# Side-chain substitutions in a minibinder against a halobacterial restriction endonuclease

The target was a restriction endonuclease from Halobacteria, possibly a single domain of it. The site centred on a helix bearing methionine, tryptophan and basic side chains, flanked by aromatic residues on neighbouring loops and another helix.

Target sequence: MRPEIRRRDTWSFNEGREIVEKKGLKEELPAIAEAYIDYGGGNQYLSDRRELLDPLGWEQEVSVKFETTTDYDVVSRRASFDAYNDGVVVEHESGEQMRVNWHLMKMEIAHRDPNVFSMGRTADAGVLLIPSYVNFPTLGRTENDVQAVLEQYFDFSIPLFVWEYPTE

Starting minibinder, 81 residues: GGFKLKIKKKEASEFFLPMLRLFVRLVKEFKEDGDEEVAPLAFFLKRFYEQFAENPKNKEAVEKELDKEELEVLRKVLESR

Here is the predicted structure of the unmutated complex.
């Protein structure tokens, strides 16, 4: 029997769910989750995921570039978002909770500074897609640590929608 | 631009060390996994540390509380561009 969807699978920070709904994109999140169930996140399956998601308007592996200037050079580093559509950035995570912290940081940076995108994109809201077999985080210390990151240690401003998707 | 996040004015020492250790561990994990995003992550960690280490008490706390392995990861990050 497959795991039941969590009662708190629609965790919303700064009205992230509402923004995704208003853009008409919430109903498309299952298609993204299915692509990651079927193919996973590896680059070897990128064209397969694109075949599924491009018709829906979801760009895959959207690049961002973080820059700073030193005395001698412009230093740049690249990262990416798994999926993107109309100001919604999506990260899938099936691994460790600590990787979610990096996803949150990428989302917030792009939200504050849309110049990290090359094509006039914005990050109006973030979506974290988590498979239901990976409890995003247990309610104990881990939930308190995520809450502290978002609200107490850092002043995160990005609207965020955490969606736990079913797996079979 | 930079990787500067607004940080709430709570007692920074209570939060700085736990958060620093989380990011140091994540850099190590990314390196072990061969994750290409280790470079932007390390750059963020460098900027995060530099924001707080101007206070000598924070710098001293790092050197006292992190273990040898964590300190080596941090040193390599601080030496990178």
């Amino acid at each position: 029997m497959r795991p039941e969807i969590r009662r708190r699978d629609t965790w919303s920070f700064n009205e992230g769910r509402e923004i995704v709904e208003k853009k008409g994109l919430k109903e498309e999140l299952p298609a993204i989750a299915e692509a990651y169930i079927d193919y996973g996140g590896g680059n070897q399956y990128l064209s397969d995921r694109r075949e599924l998601l491009d018709p829906l308007g979801w760009e895959q592996e959207v690049s961002v570039k973080f820059e700073t200037t030193t005395d001698y050079d412009v230093v740049s580093r690249r990262a990416s978002f798994d999926a993107y559509n109309d100001g919604v950035v999506v990260e899938h995570e099936s691994g460790e909770q600590m990787r979610v912290n990096w996803h949150l940081m990428k989302m917030e940076i792009a939200h504050r500074d849309p110049n990290v995108f090359s094509m006039g994109r914005t990050a109006d809201a973030g979506v974290l897609l988590i498979p239901s077999y990976v409890n995003f985080p247990t309610l104990g210390r881990t939930e308190n640590d995520v809450q502290a990151v978002l609200e107490q240690y850092f002043d995160f401003s990005i609207p965020l929608f955490v969606w736990e998707y079913p797996t079979e | 631009g930079g990787f500067k996040l607004k940080i709430k004015k709570k007692e920074a020492s209570e939060f700085f060390l736990p958060m620093l250790r989380l990011f140091v561990r994540l850099v190590k994990e990314f390196k072990e996994d061969g994750d290409e995003e280790v470079a932007p992550l390390a750059f963020f960690l460098k900027r995060f540390y530099e924001q707080f280490a101007e206070n000598p008490k924070n710098k001293e706390a790092v050197e006292k509380e992190l273990d040898k392995e964590e300190l080596e990861v941090l040193r390599k990050v601080l030496e990178s561009r």

All structures and binding outcomes here were computed, and none was measured. Each candidate was made from, and compared with, the parent sequence, meaning the best design up to that point. Substitutions were always in the binder.

## Phe48 to Val

Changing Phe48 to Val in helix 2 left predicted affinity about the same. The ring had rested against target Phe154, whereas the shorter valine found no steady partner, suggesting that this contact contributed little. The parent sequence was kept.

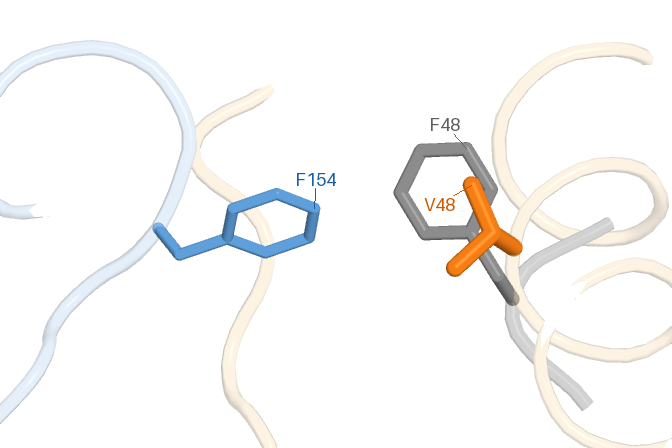
Phe48 to Val near target Phe154, with the old side chain gray, the new one orange and the target blue. Dashes in these pictures mark polar contacts in a single prediction; the description keeps to bonds found in a majority of the models.

## Phe30 to Trp

Replacing Phe30 with Trp in helix 1 was predicted to diminish binding. Phenylalanine had lain against target Arg99 and Trp102, and with tryptophan the binder could not be placed reliably. The larger ring may not have fitted that space, and it was not retained.

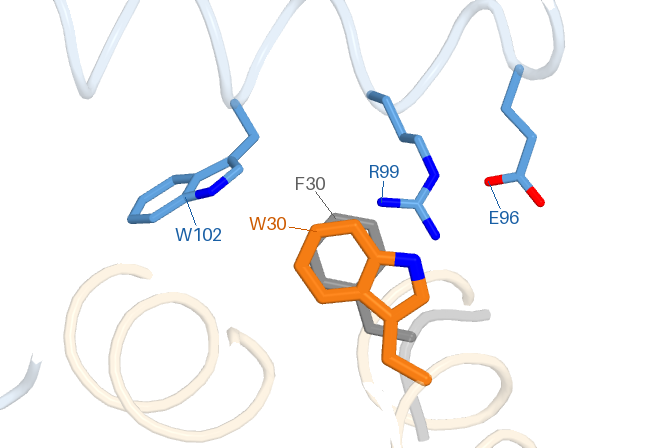
Phe30 to Trp, with target Glu96, Arg99 and Trp102.

## Lys9 to Asp and Glu29 to Leu

Predicted affinity rose when Lys9 to Asp was paired with Glu29 to Leu. Loop position 9 had no steady target contact before or after. In helix 1, position 29 exchanged a salt bridge to target Arg99 for packing against target Glu96 and Arg99, whose carbon stems can accommodate a nonpolar neighbour. Elsewhere, binder Leu22 met target Asn101, and binder Arg81 formed a salt bridge with target Asp73.

Neither substitution was tested alone, so the credit could not be divided. Both entered the parent sequence.

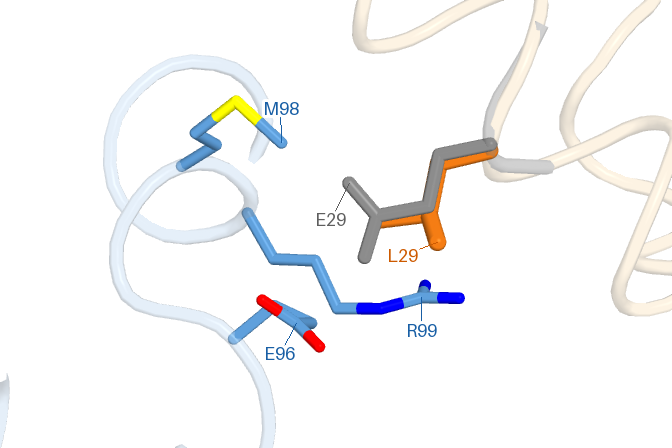
Glu29 to Leu, with target Glu96, Met98 and Arg99.

## Arg81 to Leu

With Arg81 to Leu at the binder's C-terminus, predicted affinity fell. Leucine leaned on target Arg77, but the backbone hydrogen bond to that residue and the salt bridge to target Asp73 disappeared. Packing apparently did not make up for those polar links, so arginine stayed.

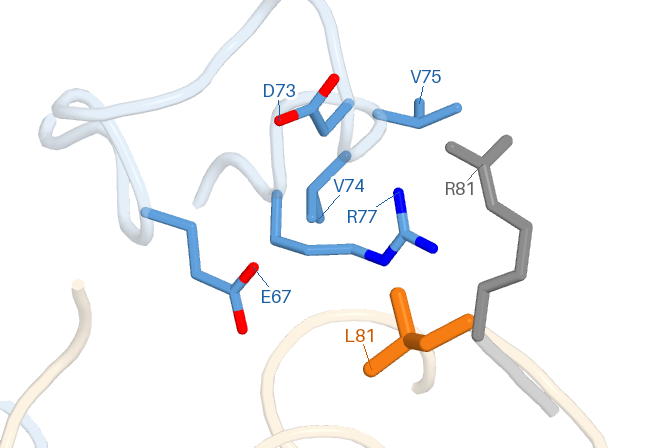
Arg81 to Leu among target residues including Asp73 and Arg77.

## Phe30 to Leu and Arg47 to Glu

The candidate combining Phe30 to Leu with Arg47 to Glu was predicted to diminish binding and was set aside. Leu30 only grazed target Arg99 and no longer reached target Trp102. Position 47, in helix 2, brushed target Thr68 with either charge. Lost aromatic packing was a plausible cause, although the charge reversal could also have mattered.

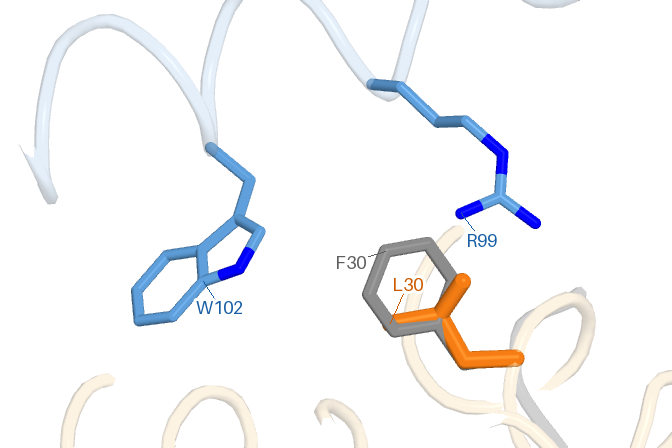
Phe30 to Leu beside target Arg99 and Trp102.

## Phe23 to Tyr

Predicted affinity fell on changing Phe23 to Tyr in helix 1. Phenylalanine had nestled against target Asn101 and Met105, but tyrosine made only glancing contact with them. The binder shifted, gaining contacts with target Tyr72 and Ser76 while losing the salt bridge to target Asp73. The added hydroxyl seemed to disturb the ring's seating, and Phe23 was kept.

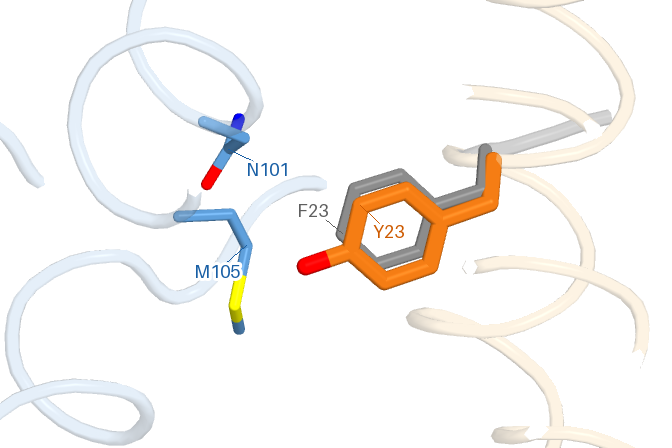
Phe23 to Tyr, with target Asn101 and Met105.

## Leu26 to Phe

Leu26 to Phe, also in helix 1, was predicted to diminish binding greatly. Leucine had fitted against target Met98 and Arg99, while the candidate had no dependable bound arrangement. A rigid ring was probably too bulky there, and the parent sequence stood.

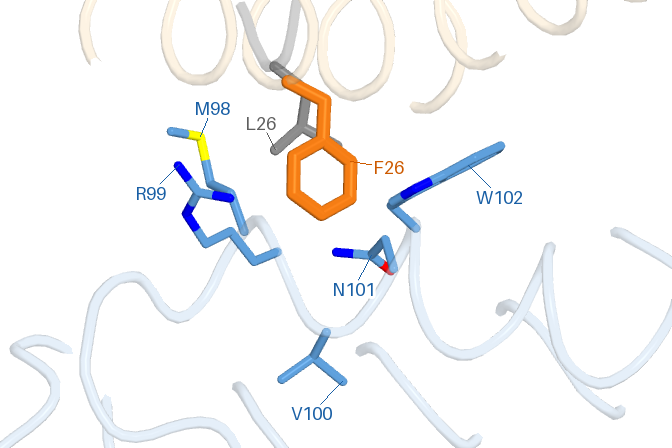
Leu26 to Phe overlaid on the parent sequence's pose, with target Met98 through Trp102.

## Glu37 to Gly and Phe52 to Tyr

Predicted affinity fell steeply with Glu37 to Gly and Phe52 to Tyr, both in helix 2, and neither was kept. Glu37 had touched target Ala79, hydrogen-bonded to the target's Trp102 and Ser80 backbone, and formed a salt bridge with target Lys106. Phe52 had lacked a steady target partner.

No trustworthy complex emerged. Glycine cannot supply those side-chain bonds and tends to destabilize helices, making it the likelier cause, though it was not tested separately.

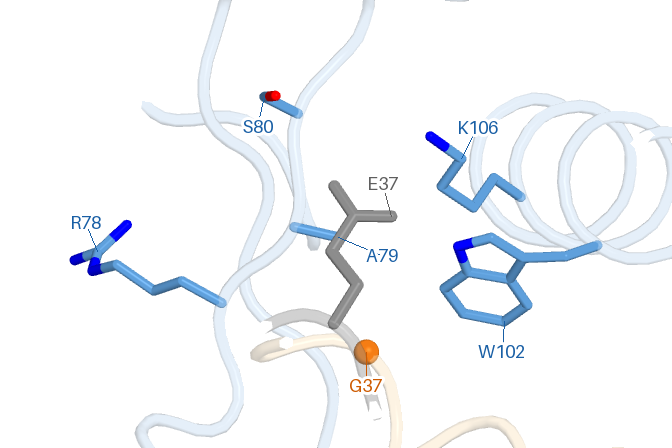
Glu37 to Gly, with target Arg78, Ala79, Ser80, Trp102 and Lys106.

## Phe30 to Glu and Leu41 to Met

Together, Phe30 to Glu and Leu41 to Met were predicted to diminish binding severely. Both original side chains had pressed against target Trp102, from helices 1 and 2 respectively, and the candidate could not be positioned with confidence. Introducing a carboxylate and a more flexible chain may have disrupted the nonpolar cover over that tryptophan. The pair was dropped.

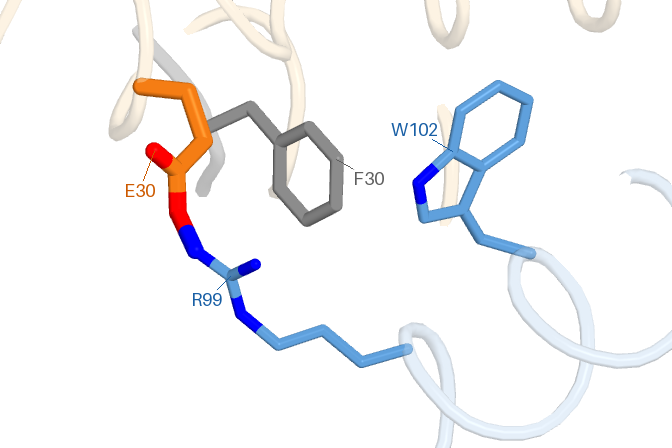
Phe30 to Glu beside target Arg99 and Trp102.

## Leu22 to Asp

Leu22 to Asp in helix 1 was predicted to boost binding, and it joined the parent sequence. Leucine had touched target Asn101, whereas aspartate lay against target Met98 in a shifted pose. Binder Leu26 now reached target Trp102, binder Val27 met target Tyr72, and binder Lys8 met target Asp155. Losses included the salt bridge from binder Asp33 to target Arg99. The benefit may have come from this wider reseating as much as from the aspartate's own contact.

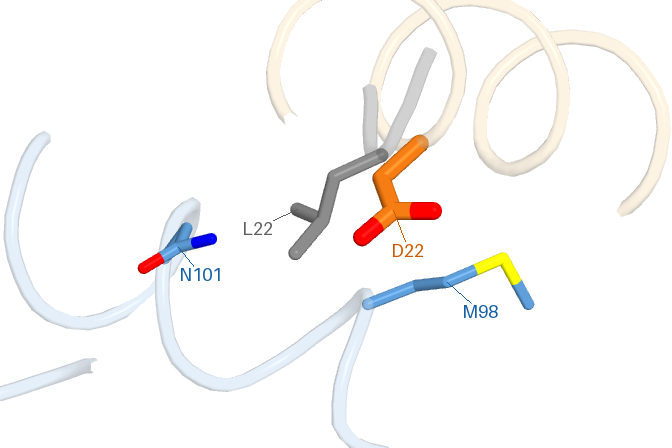
Leu22 to Asp, with target Met98 and Asn101.

## Asp33 to Glu and Phe43 to His

Predicted affinity held roughly level with Asp33 to Glu and Phe43 to His, so neither was adopted. The longer Glu33, in helix 1, restored a salt bridge to target Arg99. In helix 2, position 43 moved from target Thr70 to target Thr68 and Thr69, hydrogen-bonding to the latter's backbone. However, the binder's N-terminal loop lost contacts, including a backbone bond between its Lys6 and target Asp155. Gains and losses may have cancelled.

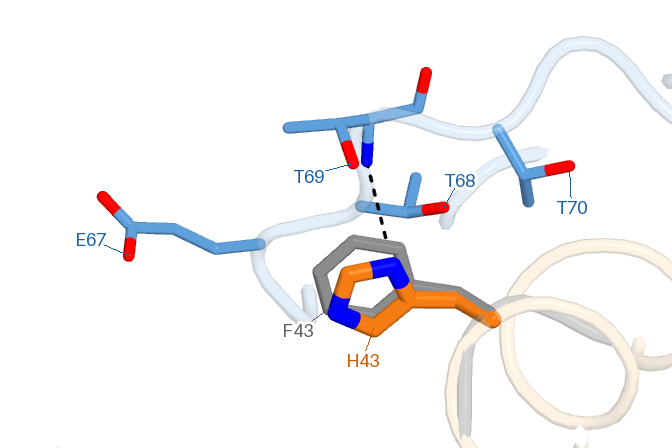
Phe43 to His alongside target Glu67, Thr68, Thr69 and Thr70.

## Leu26 to Tyr and Lys31 to Asn

A large fall in predicted affinity followed Leu26 to Tyr and Lys31 to Asn in helix 1, and both were discarded. Tyr26 kept leucine's target partners, Met98, Arg99 and Trp102, and added Asn101. Asn31 lost lysine's contact with target Asp73, while binder Asp22 and Val27 parted from target Met98 and Tyr72 respectively. Crowding at position 26 would agree with the earlier phenylalanine result, but Asn31 could have shared the blame.

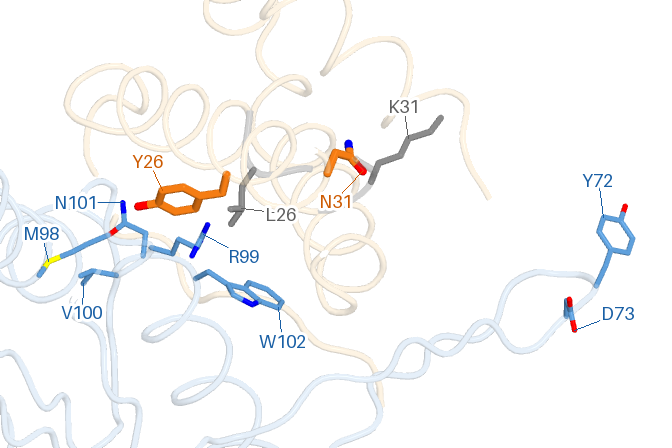
Leu26 to Tyr and Lys31 to Asn, with target Tyr72, Asp73 and Met98 through Trp102.

## Phe16 to Leu

Changing Phe16 to Leu in helix 1 raised predicted affinity, and this candidate became the parent sequence. Phenylalanine had contacted target Tyr153, while leucine engaged target Phe154 as well. Binder Phe23 also reached target Trp102, and the backbone of binder Lys6 gained a hydrogen bond to target Asp155. The smaller, branched side chain perhaps settled more easily against the adjacent aromatic rings.

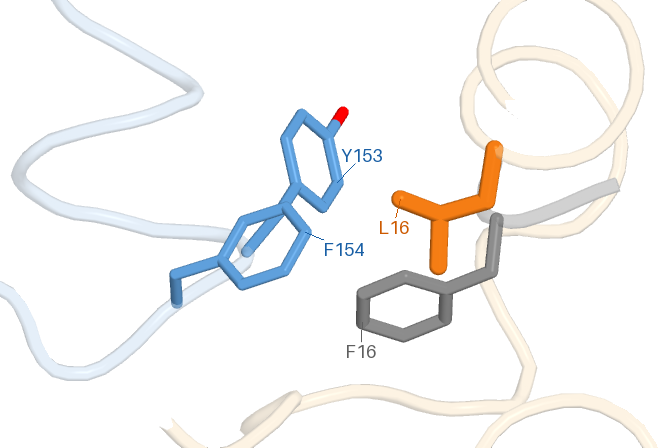
Phe16 to Leu beside target Tyr153 and Phe154.

## Phe23 to Tyr with Leu16 and Asp22 present

In this parent sequence, Phe23 to Tyr was predicted to diminish binding, as it had been before, and was not kept. Tyrosine stayed against target Asn101 and hydrogen-bonded to its backbone, but gave up phenylalanine's packing with target Trp102 and Met105. Binder Leu26 also lost target Trp102. The new hydrogen bond was apparently worth less than the nonpolar contacts it displaced.

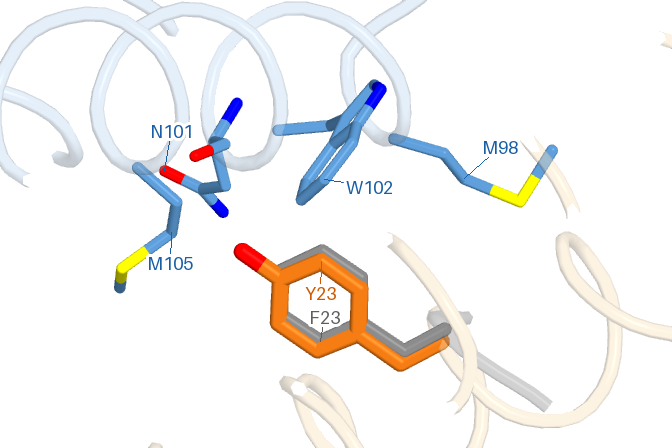
Phe23 to Tyr, with target Met98, Asn101, Trp102 and Met105.

## Lys6 to Asn and Val77 to Trp

Predicted affinity fell for the candidate carrying Lys6 to Asn and Val77 to Trp, leaving the parent sequence unchanged. Lys6 had held target Asp155 through packing and backbone hydrogen bonds, whereas Asn6 merely skimmed that stretch. In helix 4, Trp77 kept valine's contact with target Tyr72, but binder Val27, Val38 and Ala42 all lost theirs. A loosened loop, crowding around the tyrosine, or both could have been responsible.

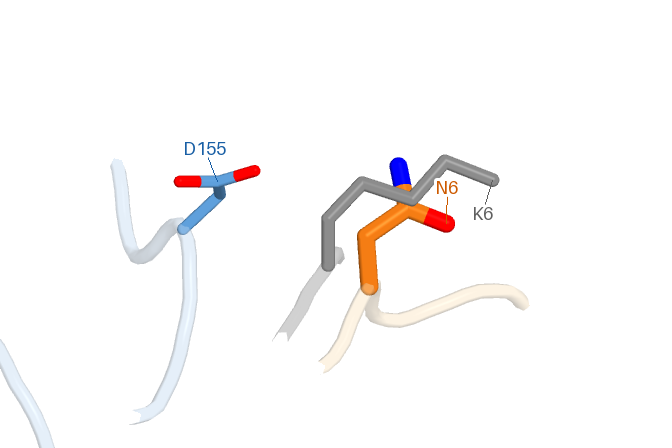
Lys6 to Asn beside target Asp155.

## Glu37 to Phe and Ala42 to Met

Glu37 to Phe with Ala42 to Met, both in helix 2, was predicted to diminish binding sharply, and the pair was rejected. No reliable placement was found. Phenylalanine could not reproduce glutamate's polar bonds to target Ser80, Trp102 and Lys106, and methionine may have been too long where alanine had sat against target Tyr72. Their separate effects remained unknown.

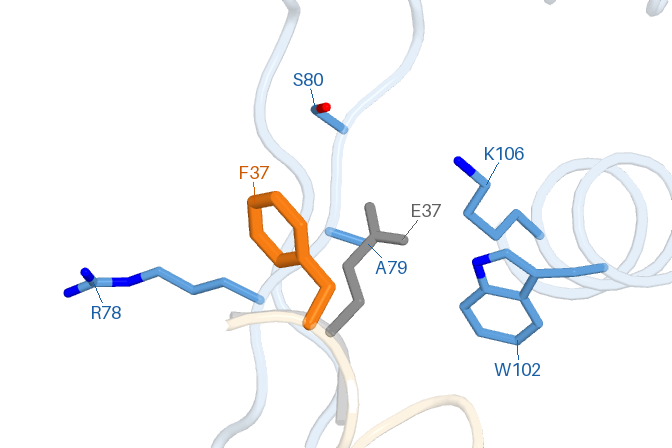
Glu37 to Phe, with target Arg78, Ala79, Ser80, Trp102 and Lys106.

## The resulting design

The best design overall carried Lys9 to Asp, Phe16 to Leu, Leu22 to Asp and Glu29 to Leu. Its predicted affinity was far above that of the start, and its interface was modelled with confidence. In that model, binder Asp22 also formed a salt bridge with target Arg141, a possible further reason why an acid suited the position.

Final sequence: GGFKLKIKDKEASEFLLPMLRDFVRLVKLFKEDGDEEVAPLAFFLKRFYEQFAENPKNKEAVEKELDKEELEVLRKVLESR

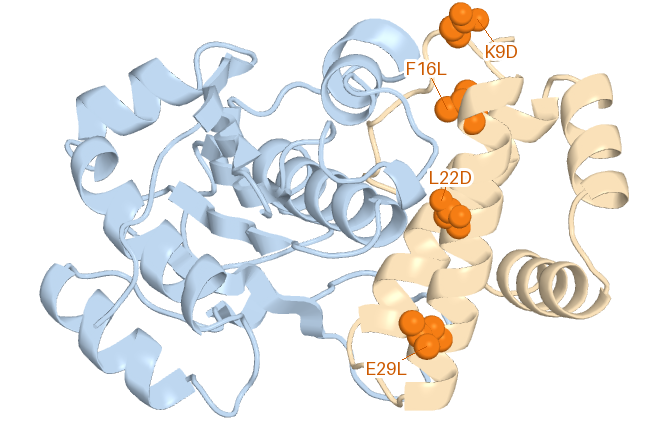
The whole final complex, with the target pale blue, the binder pale orange and side chains that differ from the start as orange spheres.

## What this target wants from a binder

The predictions favored a closely fitted nonpolar surface over target Met98, Trp102 and Met105, supplied by binder Phe23, Leu26, Phe30, Pro40, Leu41 and Phe44. Phenylalanine was preferred at 23 and 30, and leucine at 26. Beside this core, they favored glutamate at binder position 37, bonded to target Ser80, Trp102 and Lys106, and aspartate over leucine at binder position 22. The binder's Asp9 and Leu29 were supported only as a pair.

On the flanks, the models favored binder Leu16 against target Tyr153 and Phe154, backbone pairing between binder Lys6 and target Asp155, compact side chains around target Tyr72, and arginine over leucine at binder position 81. Binder position 48 tolerated valine, and positions 33 and 43 tolerated a joint change.

The predictions argued against a hydroxyl on the ring at binder position 23, aromatic bulk at 26 and tryptophan at 30. With less certainty, because the substitutions came in pairs, they also disfavored leucine or glutamate at 30 and loss of the carboxylate at 37.